Mutations in a minibinder against a Streptosporangiales acyltransferase

The target is a 1-acyl-sn-glycerol-3-phosphate acyltransferase from Streptosporangiales, possibly a single domain of it. The site comprises largely hydrophobic helices and loops bearing histidine and arginine.

Target sequence: MNGALLRRYLWRTAFACNGGLRVEGTVPDGPCVVVANHSSHADTAALLAALPARRRPVVAAAADYWFAGPLRSLVCRTLVAGFPVRRGGGGSADLAHAVRLLEGGRIVVVFPEGTRSRDGRVGAFRSGAARVAEKAGVPIQPVTIQGTSEVLPVHGRVRRGQVLVRFNRPVHDLESAHDLIEADIS

Starting minibinder, 67 residues in two helices: MSEEERAMKELLEILKVMEKTLKAVLKEVEKKADPDSDDDREMIFLQKSFLKGVQTVIKQLEEALSS

Co-folded model of the target and the binder:
């Protein structure tokens, strides 16, 4: 608990220094699978700043990048609360692990790389997110994130700007979650 | 000392250790980073942003403890 609370506070402070973080909608009170549009790694930081620390949120992170070595792994686990998931389907083991985290009362964040990714690997994990939520008996929490792509450096330039995190109504299917997020972005 | 002042001093010590560690990790990550990798640039930006948050809270605590 204390580590998640400190991380949340530090991220909120970081966003305050860089244009601010606006949170809209009802922050989830219980375990859920969070799905969000994804444009940058700053999306993860925005979610960690907005989600309730008492639910010790964890983020499904691409194992081949974040867990390729001890340095990246340390950054991932400490700054972004990441746990490894394999692209192309880790099968039942990755599913079972995510279900155990949810059954422990935690929030599990899944970035379907499909908002940025255009291949079947993202699709497979998206269907797994719905299966995880169903198996754990928790809702899917759609979240719309705006402004993070404008904050991250492009060609080495940092832009100051407000980031918005909007919690939509909880749903029980990925199609509904996509529709709610698309309505906010469009 | 008050319990609040003791808690602030303890947090300040934790954050100073965290700052030193984050600076060392950032230096090593920057050394190994691929400048053409969007993921590496974003990871470095995340580390710098988090470090800024840590440094800001350290400054706030030092100001509060000196008043």
């Amino acid at each position: 608990m204390n580590g998640a609370l400190l991380r949340r506070y530090l991220w909120r402070t970081a966003f305050a220094c860089n244009g601010g973080l606006r949170v809209e909608g009802t922050v989830p009170d219980g375990p859920c699978v969070v799905v969000a549009n994804h444009s940058s790694h700053a999306d993860t930081a925005a979610l960690l700043a907005a989600l309730p620390a008492r639910r010790r949120p964890v983020v499904a992170a691409a194992a081949d990048y974040w867990f390729a070595g001890p340095l990246r792994s340390l950054v991932c686990r400490t700054l972004v609360a990441g746990f490894p998931v394999r692209r192309g389907g880790g099968g039942s083991a990755d599913l079972a692990h995510a279900v155990r985290l949810l059954e422990g009362g935690r929030i599990v964040v899944v970035f379907p790389e499909g908002t940025r990714s255009r291949d079947g690997r993202v699709g497979a994990f998206r269907s797994g997110a719905a299966r995880v939520a169903e198996k754990a008996g928790v809702p899917i929490q759609p979240v719309t994130i705006q402004g993070t792509s404008e904050v991250l450096p492009v060609h080495g330039r940092v832009r100051r700007g407000q980031v918005l995190v909007r919690f939509n109504r909880p749903v029980h299917d990925l199609e509904s979650a996509h529709d709610l997020i698309e309505a906010d972005i469009s | 000392m008050s319990e609040e002042e003791r808690a602030m001093k303890e947090l300040l010590e934790i954050l100073k250790v965290m700052e030193k560690t984050l600076k060392a990790v950032l230096k090593e990550v920057e050394k190994k980073a691929d400048p053409d990798s969007d993921d590496d640039r974003e990871m470095i930006f995340l580390q710098k942003s988090f470090l800024k948050g840590v440094q800001t809270v350290i400054k706030q605590l030092e100001e509060a403890l000196s008043s």

All structures and binding changes here are computational predictions, not observations. Each mutant is built on and compared with the reference, the best design so far. Mutations are always in the binder.

The first mutant combines p.Glu5Arg and p.Glu28Ile. Glu5 has no stable contact, and Glu28 grazes target Leu71. Against the target, this form is predicted to perform far worse than the reference. Ile28 rests on Leu71 and Arg5 makes no lasting contact, which leaves the loss unexplained.

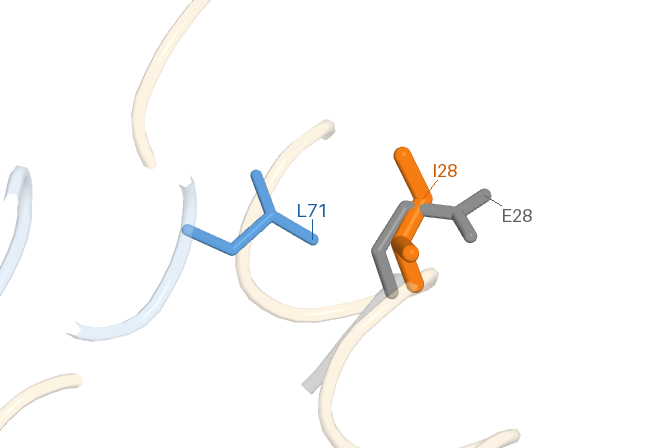
p.Glu28Ile beside target Leu71, with the old side chain gray, the new one orange and target residues blue. Only one of the repeated predictions is pictured each time, with dashes for its possible hydrogen bonds; the text follows the consensus of the predictions, so the two can differ.

Next come p.Glu42Asp and p.Met43Val. Glu42 contacts target Ser40 and His41, hydrogen-bonding to the latter's backbone; Met43 lies against target Trp66, Arg72 and Val75. In the model, the pair reduces affinity. Asp42 still meets His41 but lacks the hydrogen bond, perhaps through shorter reach, and Val43 contacts target Tyr65 and Trp66.

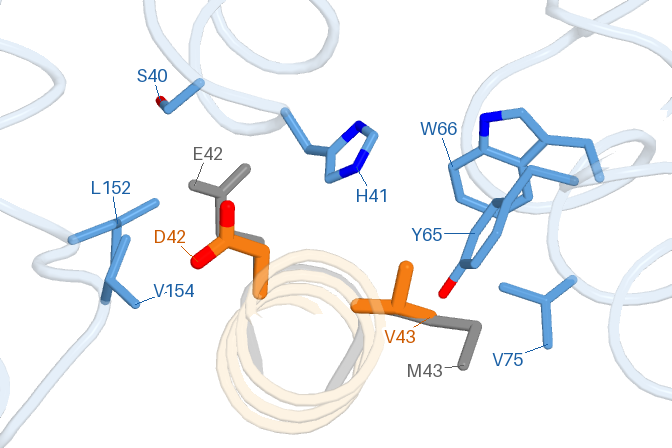
p.Glu42Asp and p.Met43Val with target Ser40, His41, Tyr65 and Trp66.

With p.Glu42Phe, p.Phe50Leu and p.Gln60Thr, the changes fall on Glu42 at target His41, Phe50 among target Arg7, Leu10, Trp11 and Leu79, and Gln60, which brushes target Tyr9. The predicted binding outlook is strongly negative. No reliable pose emerges; losing either the carboxylate or the Phe50 ring could be responsible.

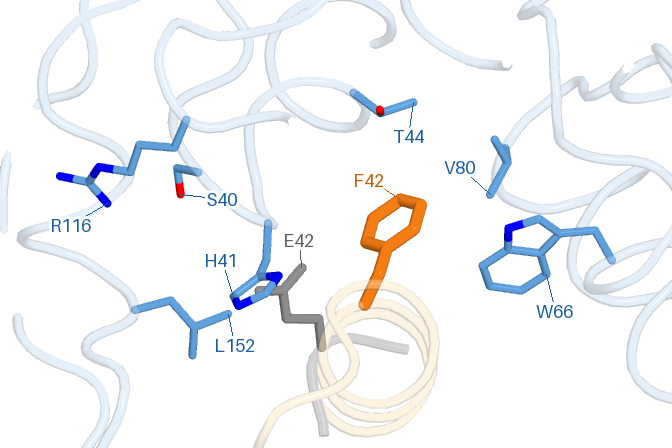
p.Glu42Phe with target Ser40, His41 and Trp66.

Another mutant joins p.Leu22Ala, p.Phe45Val and p.Gly53Arg. Leu22 skims target Leu79, Phe45 lies on target Leu152 and Val158, and Gly53 sits close to target Leu10, Thr13 and Ala14. This binder is expected to attach far less firmly. Its placement is uncertain, but arginine may crowd the space glycine leaves, while the other mutations remove hydrophobic surface.

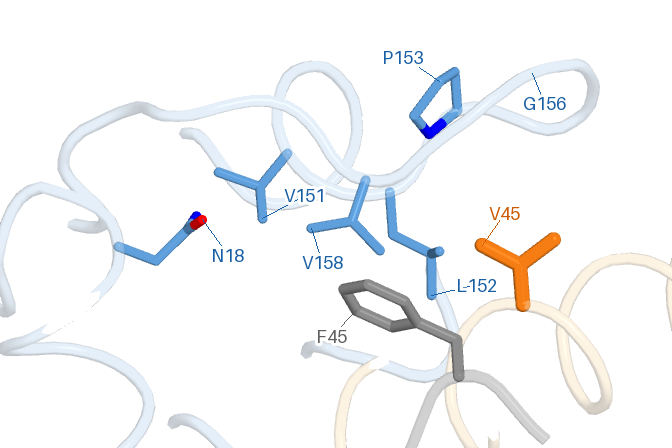
p.Phe45Val with target Leu152 and Val158.

The set p.Val29Glu, p.Met43Leu and p.Phe50Ile alters Val29 on target Leu71, Met43 on target Trp66, and Phe50 on target Leu10 and Trp11. This form is predicted to perform far worse, and yields no dependable pose. A charge beside Leu71 or the missing aromatic ring might account for this.

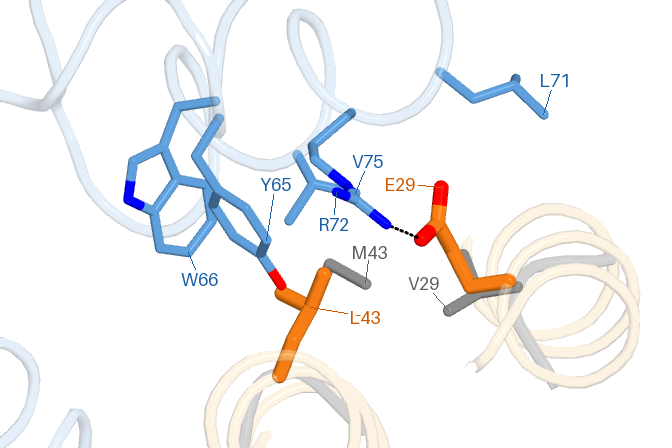
p.Met43Leu and p.Val29Glu with target Trp66, Leu71 and Val75.

In p.Glu3Pro, p.Val29Thr and p.Met43Ser, Glu3 has no stable contact, while Val29 and Met43 adjoin target Leu71 and Trp66, respectively. The combination greatly enhances predicted affinity and becomes the reference. Pro3 stays clear of the target, Thr29 only grazes Leu71, and Ser43 keeps Trp66. Binder Val25 now reaches Leu71, and binder Asp38 gains a hydrogen bond to target His41 and a salt bridge to target Arg116, although Glu42 loses its backbone bond. Small serine may let the helix settle differently, but no mutation can be credited alone.

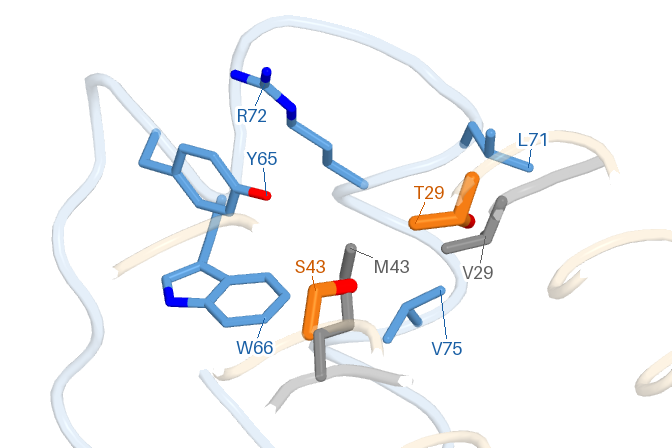
p.Met43Ser and p.Val29Thr with target Tyr65, Trp66 and Leu71.

On this background, p.Glu42Tyr, p.Leu46Trp and p.Lys52Trp replace residues touching target His41, Trp11 and Cys17, respectively. The computed outlook for binding is strongly negative. The model finds no convincing pose, plausibly because the large rings overfill the interface.

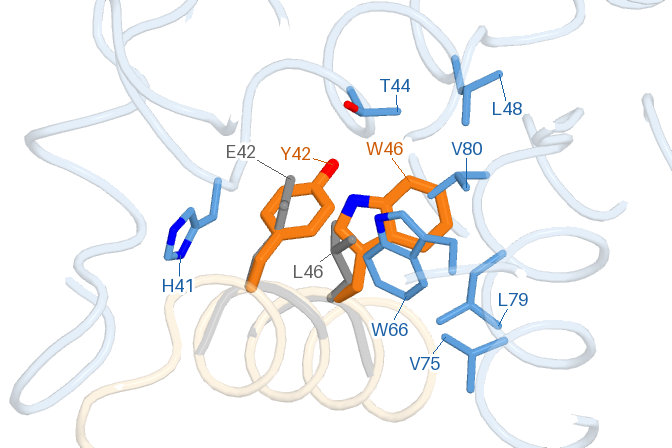
p.Leu46Trp and p.Glu42Tyr, laid onto the earlier pose, with target His41, Trp66 and Val80.

The pair p.Glu42Asp and p.Phe45Ile changes Glu42, on target His41, and Phe45, which now lies on target His41 and Ala42. The binder is expected to attach far less firmly. Asp42 keeps His41, but Ile45 meets target Leu152, Pro153 and Val154, and binder Asp38 loses its bonds to His41 and Arg116. The phenyl ring may help seat this end of the helix.

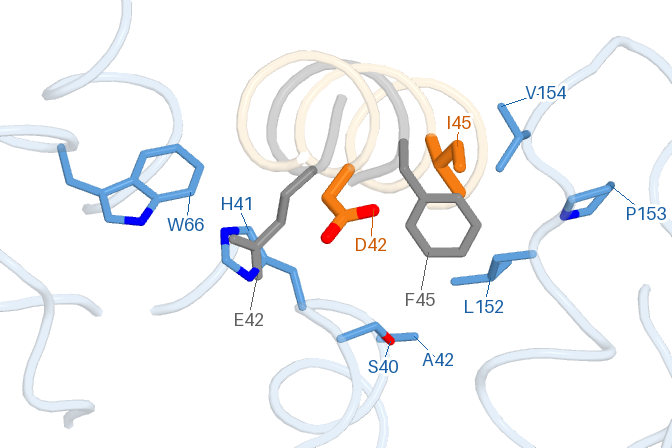
p.Phe45Ile and p.Glu42Asp with target His41, Ala42 and Leu152.

Next are p.Leu11Met, p.Arg41His and p.Phe45Val. Leu11 and Arg41 lightly touch target Leu6 and His41, respectively, and Phe45 covers target His41 and Ala42. Predicted performance is far below the reference. Met11 reaches target Met1, the new histidine finds no stable partner, and Val45 contacts target Leu152. Binder Phe50 loses target Arg7, suggesting that the disturbance extends along the helix.

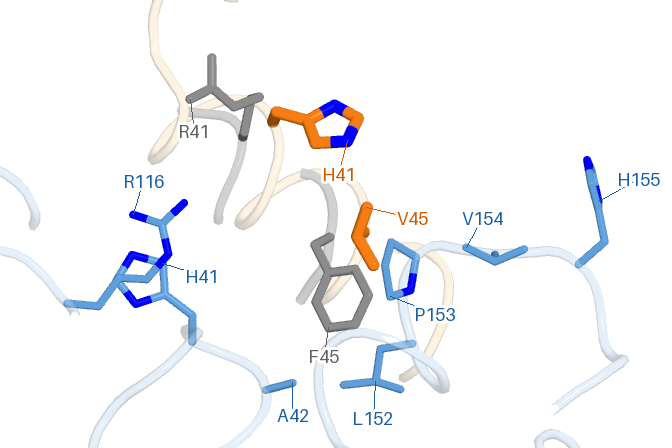
p.Phe45Val and p.Arg41His with target His41, Ala42 and Leu152.

The mutations p.Leu46Phe and p.Phe50Val affect neighbors that both rest on target Trp11. Together they sharply reduce modelled affinity. No trustworthy pose results, so a ring at position 46 apparently cannot replace the one at 50.

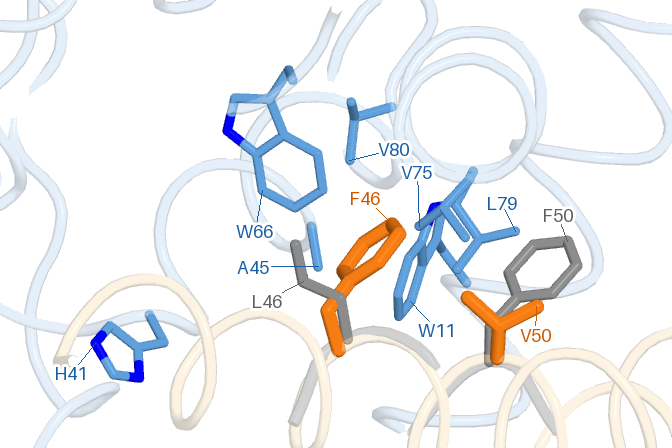
p.Leu46Phe and p.Phe50Val, laid onto the earlier pose, with target Trp11, Leu79 and Val80.

With p.Glu42Asp, p.Ser49Asn and p.Phe50His, the original residues contact target His41 (Glu42) and Trp11 (Ser49 and Phe50). The predicted outlook is strongly negative, and the pose is unresolved. Histidine is aromatic but smaller and more polar than phenylalanine, probably a poor match for this hydrophobic patch.

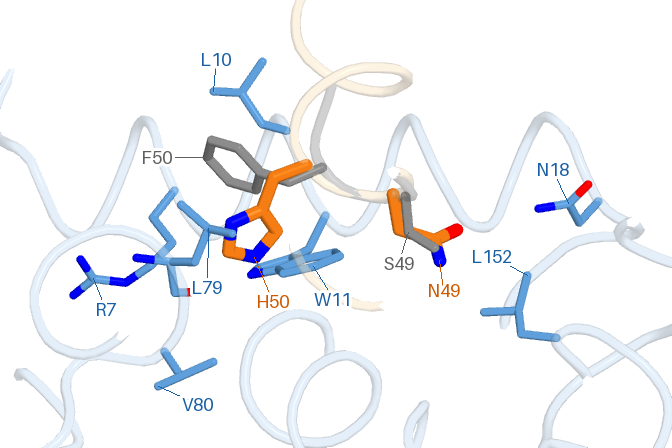
p.Phe50His and p.Ser49Asn, laid onto the earlier pose, with target Leu10, Trp11 and Leu79.

In p.Arg41Asp and p.Lys52Val, Arg41 brushes target His41 and Lys52 lies on target Cys17. This binder is expected to attach more firmly and becomes the reference. Asp41 settles against His41, Val52 keeps Cys17, and binder Leu46 gains target Val80, though binder Asp38 loses its His41 hydrogen bond. An acid may suit the nearby target arginines, and valine the nonpolar cysteine; their contributions are not separated.

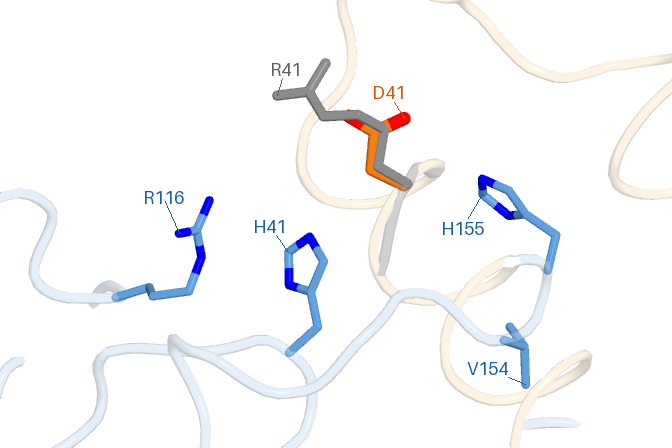
p.Arg41Asp with target His41, Arg116 and His155.

Then come p.Lys48Arg, p.Phe50Leu and p.Val52Ile. Lys48 has no stable contact, Phe50 occupies its patch around target Trp11, and Val52 touches target Cys17. This form is predicted to perform far worse. Arg48 remains unengaged and Ile52 keeps Cys17, while Leu50 retains target Leu10, Trp11 and Leu79 but misses Arg7. Incomplete filling of that patch is a likely cause.

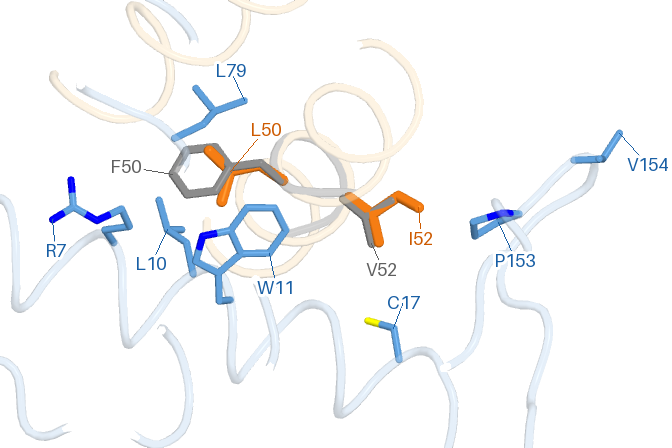
p.Phe50Leu and p.Val52Ile with target Arg7, Leu10, Trp11 and Cys17.

Another mutant carries p.Asp39Gly, p.Asp41Lys and p.Ser43Asn. Asp39 contacts target Tyr65 and forms a salt bridge with target Arg87, Asp41 meets target His41, and Ser43 adjoins target Tyr65 and Trp66. The combination lowers computed affinity. Asn43 adds a hydrogen bond to Tyr65, and Gly39 keeps a backbone bond there, but Lys41 only skims target His41 and His155. The Arg87 bridge disappears, as does that from binder Asp38 to target Arg118, so lost charge pairing probably outweighs the gains.

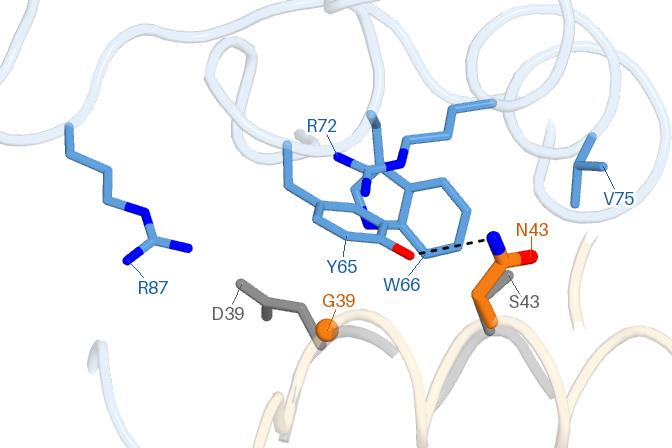
p.Ser43Asn and p.Asp39Gly with target Tyr65, Trp66 and Arg87.

The set p.Met18Phe, p.Asp41Lys and p.Phe45Leu replaces Met18, marginally touching target Leu6 and Leu10, and Asp41 and Phe45, both on target His41. The modelled outlook is strongly negative. Phe18 finds target Thr78, Lys41 has no stable contact, and Leu45 merely brushes the loop around target Leu152. Binder Asp38 loses its bridge to target Arg116, consistent with poorer seating beside His41.

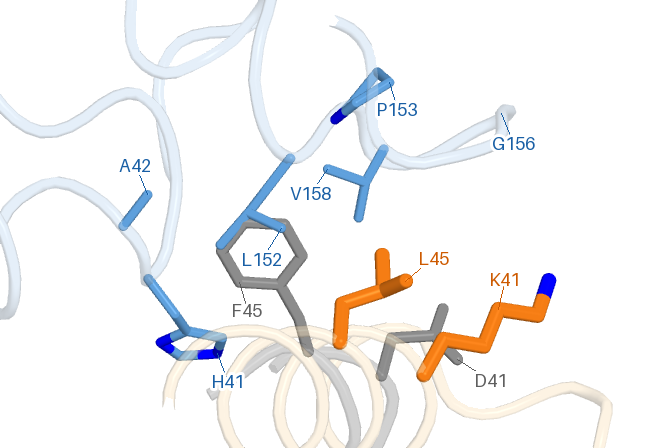
p.Phe45Leu and p.Asp41Lys with target His41, Ala42 and Leu152.

The pair p.Ser43Thr and p.Phe50Trp enlarges Ser43, against target Tyr65 and Trp66, and Phe50, against target Arg7, Leu10, Trp11 and Leu79. The binder is expected to attach far less firmly and has no reliable pose. Either added bulk may be too much for a close fit.

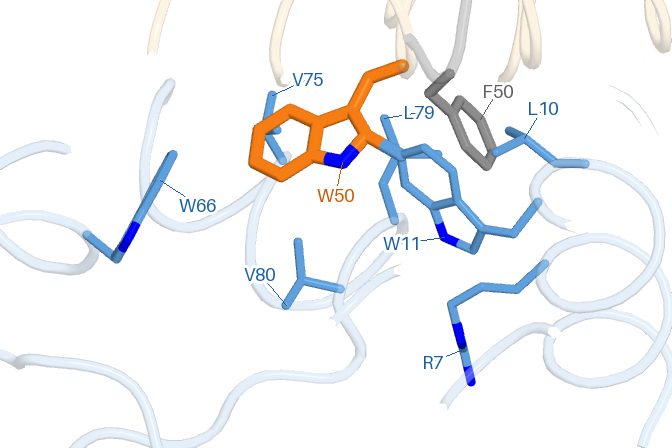
p.Ser43Thr and p.Phe50Trp, with the close-up showing the latter among target Arg7, Leu10, Trp11 and Leu79.

The best design carries p.Glu3Pro, p.Val29Thr, p.Arg41Asp, p.Met43Ser and p.Lys52Val. It is predicted to bind far better than the starting design, with a confidently modelled interface.

Final sequence: MSPEERAMKELLEILKVMEKTLKAVLKETEKKADPDSDDDDESIFLQKSFLVGVQTVIKQLEEALSS

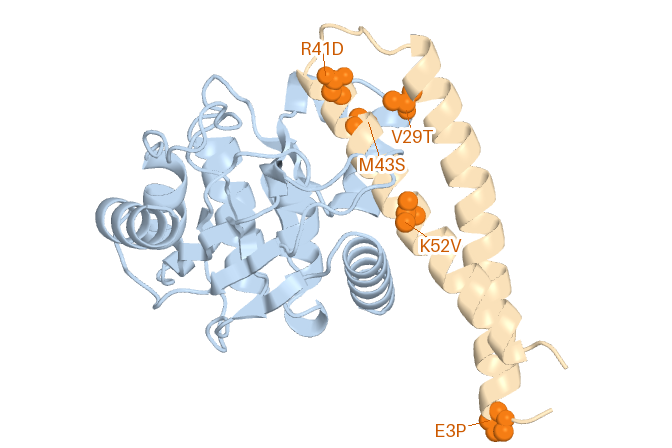
The final complex, with the target pale blue, the binder pale orange and side chains differing from the start as orange spheres.

The predictions favor a second helix with an acidic start and a hydrophobic face beyond it. Binder Asp38, Asp39 and Asp40 pair with target Arg116 and Arg118, Arg87, and Arg72, respectively. Binder Asp41, Glu42 and Phe45 surround target His41, and a small serine at 43 fits beside target Tyr65 and Trp66. Binder Leu46 and Phe50 cover target Trp11, with Val52, Val54, Thr56 and Val57 continuing along that target helix; from the binder's first helix, Leu15 meets target Leu6 and Leu10, and Val25 meets Leu71.

The predictions disfavor replacing Phe45 or Phe50, shortening Glu42, placing large rings at 42, 46 or 52, and putting positive charge at 41. Because every mutant combines mutations, these preferences are inferences, best supported at the two phenylalanines, where every replacement accompanies a large predicted loss.